# Substitutions in a nanobody against a DUF2948 protein

A loop tryptophan is the landmark of this site on the DUF2948 domain-containing protein from a Paracoccaceae bacterium. Acidic residues follow it along the chain, and a largely nonpolar helix face lies nearby. All structures and binding outcomes here are computer predictions, not measurements.

Target sequence: MTVVLKKQGRKINLKAETNEDLLIMATLTQDALIKITNVKWAKKKKRFLILMTRFCWELDDSVLSNIKNSQRTNSIMSFDTVLAVRSKGIDQYNTNIILSLLTIKFHDSINRGKEIELIFSGGGNIILSVECIDIILKDVSKKFQSTASSIPTHSVINSDD

Starting nanobody (VHH): QVQLVESGGGLVQAGDSLRLACAASGIPLPLKVIGWFRQAPGKEREYIARISLLGLSTYYADSVKGRYTISRDNAKNTAYLQMNSLKPEDTANYYCAARTARARTTGEEAYQYWGQGTQVTVSS

Modelled complex:
């Protein structure tokens, strides 16, 4: 079986404006690792910023899985129109905490308005009150390899819903 | 829960084109990889094409390269297989398959979800 590698190494730079766009970003950032110190709320700019190390899910290379399925990159995820930030189950004062992003959900309700929920493994979350979905996901480093033993598996996530 | 449904199969003449669709439902996030397989009567199942989440990585078997094009629409959670210049040898039951996890093996064993298949018959 022959694999075509023409688009390997491409840095992503994506903008989400709809829930459908957000779901793509949630998939691309599954299992992303986030140091708590790399989360910033720029309140005056209505901007919430995350620097993360994400697994490059878009580079599926099952034929060459020993080489390319291990790739990670550093990415910035930037949320605009953020009016308020709250969290649960996260010790913000422990600077050694590394969060693992499980998924991202959008909620639009009469009582609470529009919210983006970042859900982390282990049960913590961050909830952003927003005017709309306005998110950028941008790769900011070269891709780098990780060992196969360090690559997370999320085969059970889709069965819960 | 997760369901894949193929459509677009049928009877065509050699040289014709046909477009297959694979619609996914029952899944909260877009599928990471979608692939197409085919099985002719009396033959082993053949892995013929695949596409990654953003379409940045594709694969085509030599038997179809240059004639088939895979694409996907993530908003509809649907993949397409455009089949041009069809030959009688392309007659087969066509299956779509998908996975949400990183593959640890190759071939059809890497795919978690399978459709029921759609028949394509190409007459001379």

Numbering is sequential along each chain, not an antibody scheme. Initially, the binder's Leu29 and Pro30 in CDR1 and Leu53 and Leu54 in CDR2 cover the helix, while its Lys32 and Arg102 meet the landmark, target Trp57. Each variant is built on and compared with the baseline, the best design so far.

## A103P

A103P yields a binder predicted to be about equivalent to the baseline. Neither alanine nor proline at this CDR3 position holds a target contact. The pose shifts and binder Leu56 leaves target Arg10, apparently at little cost. The substitution is not kept.

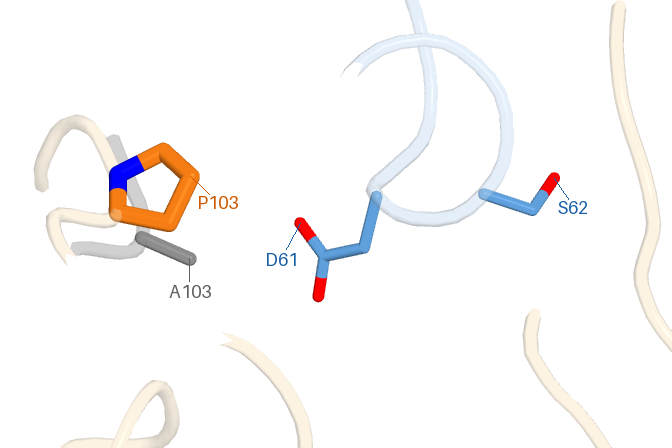
A103P with target Asp61 and Ser62, showing the old side chain in gray, the new one in orange and target residues in blue. Dashes in these pictures mark polar contacts in a single prediction; the discussion ignores those that don't recur across predictions.

## I27T

Predicted binding with I27T holds. This CDR1 side chain makes no lasting contact before or after, which may explain why a smaller, polar one is tolerated. As the pose moves, binder Tyr59 meets target Val63 and binder Leu56 loses target Arg10. The baseline stays.

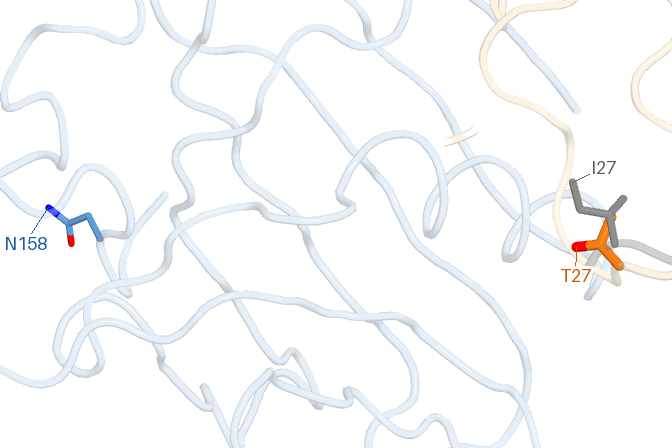
I27T with target Asn158.

## K32W

For the K32W variant, predicted affinity falls sharply. Binder Lys32 lies against target Thr27 and Trp57 and hydrogen bonds to Gln30, whereas the variant cannot be placed reliably. A rigid indole probably cannot mimic lysine's slender chain and polar tip. Lysine stays.

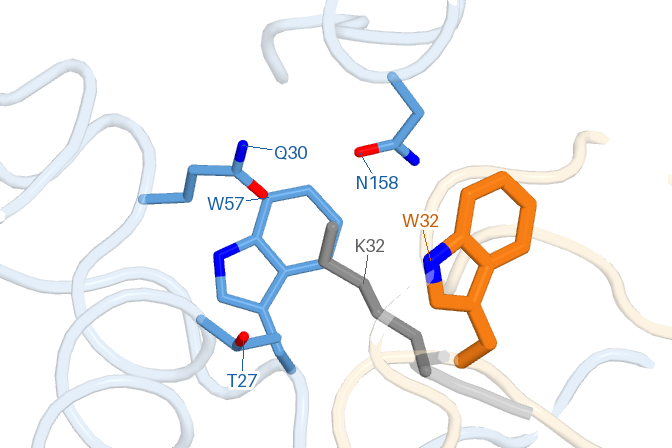
K32W laid onto the earlier pose, with target Thr27, Gln30 and Trp57.

## P30L and A103P

Introduced into the baseline, P30L and A103P produce a large loss in predicted binding. Binder Pro30 rests on target Leu23 and Ile24, but the variant has no dependable pose to compare. Since A103P alone is neutral, the trouble may be leucine in this particular CDR1 loop, or the combination. Both are dropped.

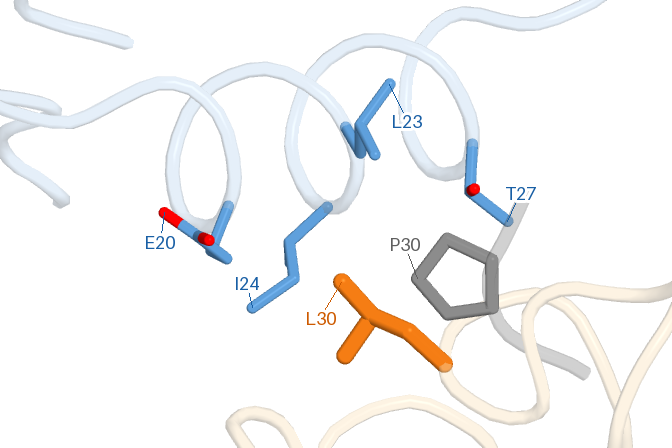
P30L laid onto the earlier pose, with target Glu20, Leu23, Ile24 and Thr27.

## T100P and A101I

The CDR3 pair T100P and A101I is a setback for predicted binding. Binder position 100 has no stable contact either way. Binder Ala101 only grazes target Ser155, while Ile101 settles against target Thr27 and Trp57.

In the shifted pose, binder Leu54 gains target Ile24 and binder Arg102 forms a salt bridge with target Asp31. However, binder Leu29 loses target Leu23, and binder Lys32 loses target Thr27 and its hydrogen bond to Gln30. The gains seem not to repay these CDR1 losses, and neither substitution is kept.

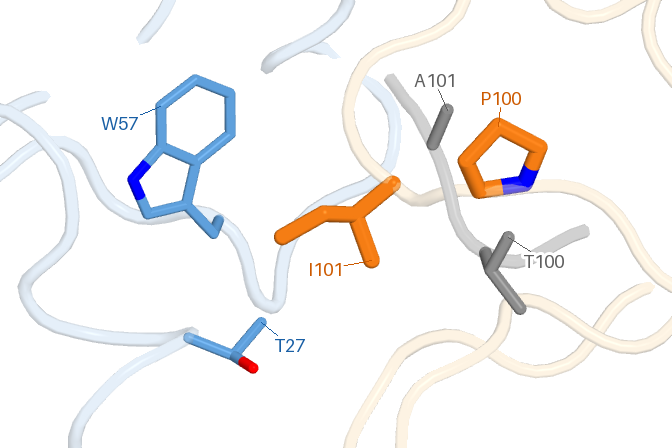
T100P and A101I with target Thr27 and Trp57, the old binder laid onto the new pose.

## L54Y

L54Y yields a binder predicted to be much looser. Binder Leu54 touches both Leu28 on the target helix and Glu58 in the target loop; with tyrosine, no convincing complex emerges. The spot likely suits a compact aliphatic group better than a long aromatic one, and leucine stays.

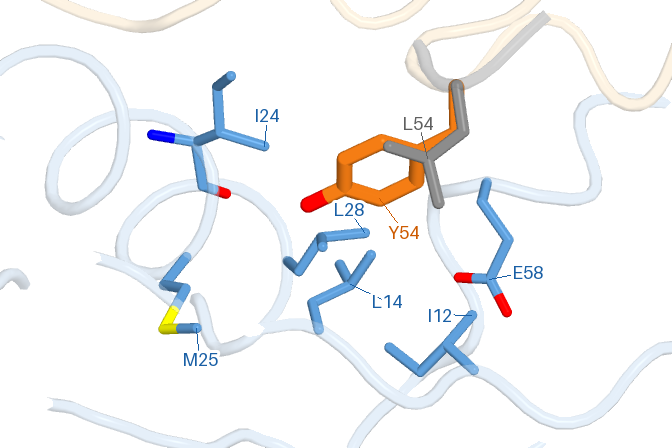
L54Y laid onto the earlier pose, with target residues including Ile24, Leu28 and Glu58.

## L53R and L54K

Predicted binding with L53R and L54K worsens greatly. The binder's leucines share target Leu28, with Leu53 also covering target Thr27, and the variant's placement is uncertain. Burying charges against this helix is plausibly costly, even with target Glu58 nearby, though neither substitution can be blamed alone. Both are discarded.

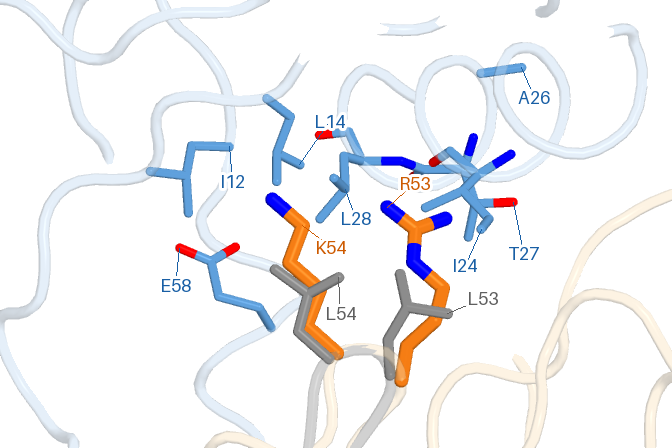
L53R and L54K laid onto the earlier pose, with target residues including Thr27, Leu28 and Glu58.

## L31P

For the L31P variant, predicted affinity rises. Neither residue at this CDR1 position holds a target contact, but the pose shifts and neighboring binder Pro30 gains a backbone hydrogen bond to target Thr27. Proline restricts backbone rotation, so it may favor a loop shape that fits the helix.

The gain comes despite binder Arg50 losing its salt bridge to target Asp60 and binder Leu56 leaving target Arg10. L31P is carried forward in the new baseline.

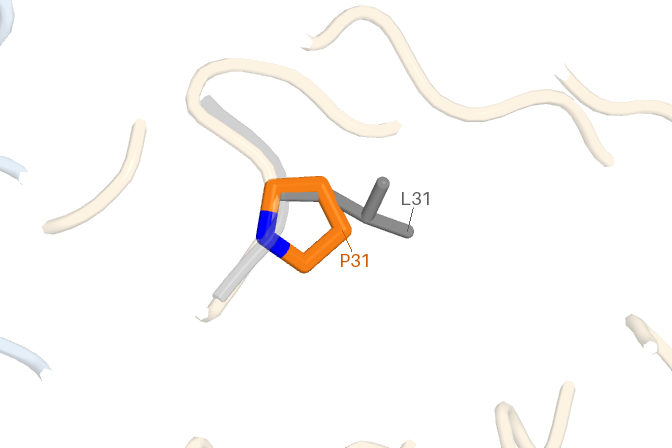
L31P, with no target residue close enough to draw.

## A101R

Introduced into the new baseline, A101R produces no net change in predicted binding. Alanine and arginine at this CDR3 position both merely brush target Trp57, so the added length and charge appear to find no partner. The baseline is unchanged.

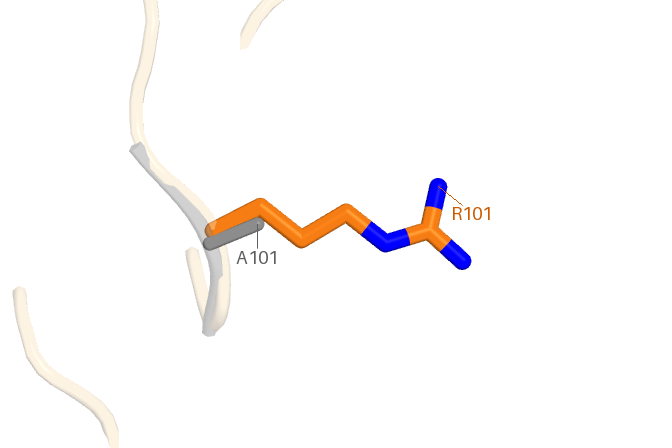
A101R, with no target residue near enough to appear.

## L29G and L56P

Together, L29G and L56P are a major setback for predicted binding. In the baseline, binder Leu29 sits on target Leu23 and Ala26, and binder Leu56 in CDR2 on target Glu58. The variant has no trustworthy pose. Glycine removes nonpolar surface and proline constrains the backbone, so either could be responsible. Neither is kept.

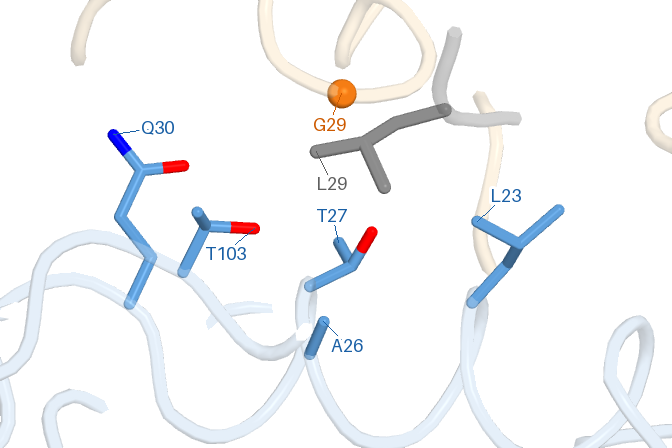
L29G with target Leu23, Ala26, Thr27, Gln30 and Thr103.

## P30F and R50V

P30F with R50V yields a far looser binder in the prediction, with no reliable placement. Binder Pro30 normally fits against target Leu23 and Ile24, and binder Arg50 in CDR2 now pairs with target Asp61. Phenylalanine may crowd the helix, and valine cannot form a salt bridge, but these effects are not separated. The baseline stands.

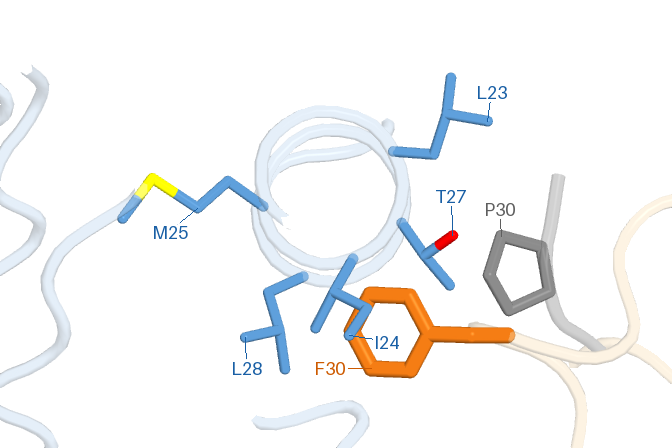
P30F laid onto the earlier pose, with target residues including Leu23, Ile24 and Thr27.

## L56D and R99H

Modelled binding with L56D and R99H worsens. Binder Asp56 gives up leucine's contact with target Glu58, perhaps through charge repulsion. In CDR3, His99 replaces arginine's salt bridge to target Asp60 with a hydrogen bond and touches target Val63.

The pose shifts, bringing binder Tyr47 and Tyr59 onto target Leu64 and binder Thr106 onto target Ser62. Meanwhile, binder Leu54 leaves target Leu28 and Glu58, and binder Ser52 loses its hydrogen bond to the target Glu58 backbone. This looks like a poor trade, and the pair is dropped.

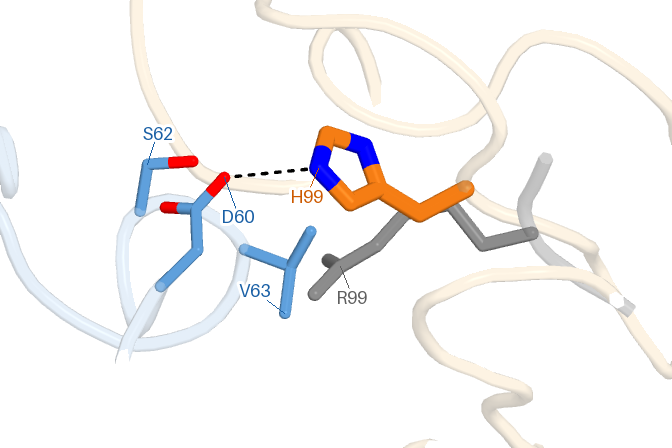
R99H with target Asp60, Ser62 and Val63.

## S52A and L56V

For the S52A and L56V variant, predicted affinity stays about level. Without its hydroxyl, binder position 52 loses the backbone hydrogen bond and only skims target Glu58 and Asp60. Binder Val56 touches target Leu5 instead of Glu58. These original CDR2 contacts seem replaceable, but the pair is not adopted.

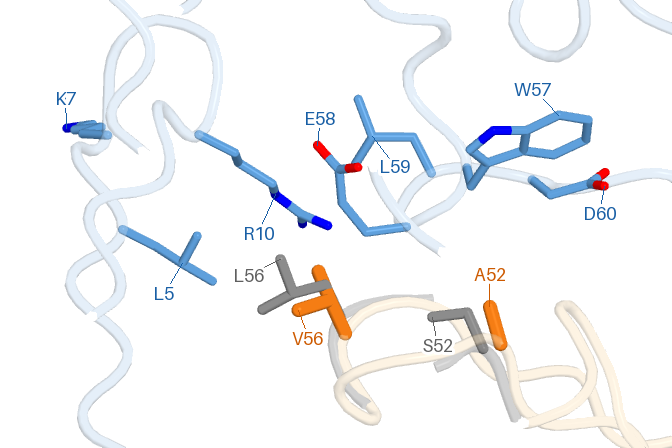
S52A and L56V with target residues including Leu5, Glu58 and Asp60.

## P30T and K32Q

Introduced into the baseline, P30T and K32Q produce a large loss in computed binding. Binder Thr30 retains target Ile24 but loses Leu23 and the backbone hydrogen bond to Thr27. Binder Gln32 keeps none of lysine's contacts.

The shifted binder places Pro28, Pro31 and Ala101 on target Leu23, Thr27 and Trp57, respectively, while its Leu29 leaves target Leu23 and its Leu54 leaves target Glu58. Disruption of the CDR1 fit is the likely cause, with each substitution's share unknown. Neither is kept.

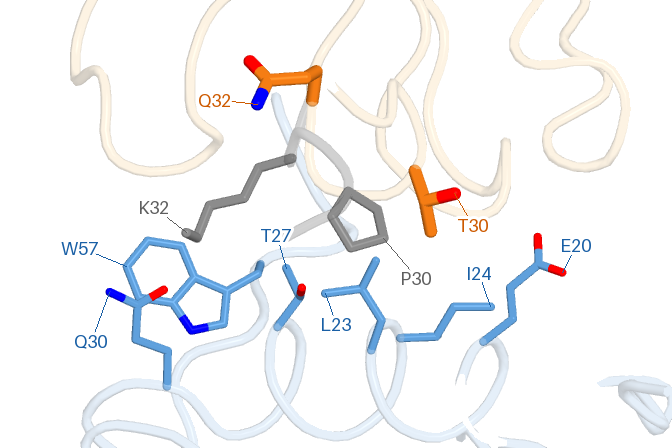
P30T and K32Q with target residues including Leu23, Ile24, Thr27, Gln30 and Trp57.

## P30L and A101R

Introduced together, P30L and A101R are an improvement for predicted binding. Binder Leu30 preserves proline's contacts with target Leu23 and Ile24 and the backbone hydrogen bond to Thr27, and adds packing against Thr27. Binder Arg101 still only grazes target Trp57. Binder Leu29 slides from target Leu23 to Thr27 and Gln30, while binder Ser52 and Leu56 lose their hydrogen bond and packing with target Glu58.

Because A101R alone is neutral on this baseline, leucine probably drives the gain. Its earlier poor showing came with Leu31 and Pro103 in the binder, so it may depend on the neighboring Pro31, although no variant isolates that. Both substitutions are kept.

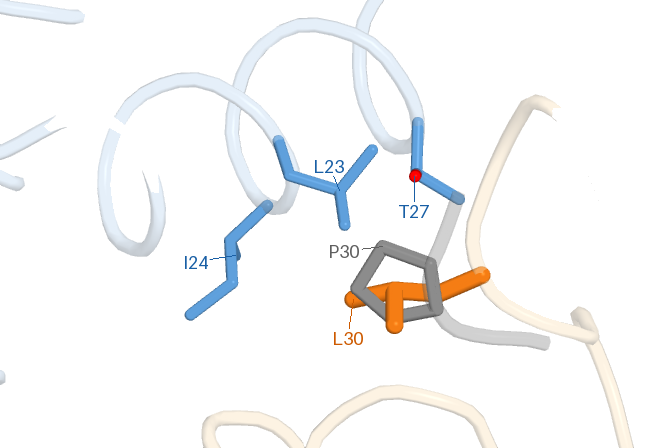
P30L with target Leu23, Ile24 and Thr27.

## The design with P30L, L31P and A101R

The best design carries P30L, L31P and A101R. Its interface is modelled with confidence, and it is predicted to bind far better than the starting nanobody.

Final sequence: QVQLVESGGGLVQAGDSLRLACAASGIPLLPKVIGWFRQAPGKEREYIARISLLGLSTYYADSVKGRYTISRDNAKNTAYLQMNSLKPEDTANYYCAARTRRARTTGEEAYQYWGQGTQVTVSS

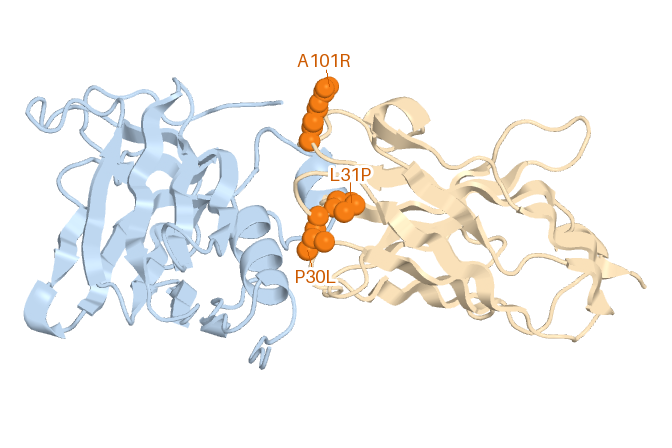
The whole final complex, with the target pale blue, the binder pale orange and side chains that differ from the start as orange spheres.

## What this target wants

The predictions favor aliphatic side chains along the target helix from Leu23 to Gln30, supplied by binder Leu29, Leu30, Leu53 and Leu54, with framework Asn74 also touching target Ile24. Proline is favored at binder position 31, apparently for loop shape.

Around target Trp57, they favor binder Lys32, which combines packing with a hydrogen bond to target Gln30. Binder Arg102 lies on target Phe55 and Trp57, though it sits near the like charge of target Arg72 and is never varied. At the acidic edge, binder Ser57 meets target Asp60 and binder Arg99 pairs with target Asp61.

The predictions argue against tryptophan at binder position 32 and tyrosine at 54. Less certainly, since the evidence comes from paired substitutions, they disfavor positive charges at 53 and 54, glycine at 29, phenylalanine or threonine at 30, glutamine at 32, and proline or aspartate at 56. Added contacts elsewhere do not appear to pay when they pull binder Lys32 or Leu54 off the helix.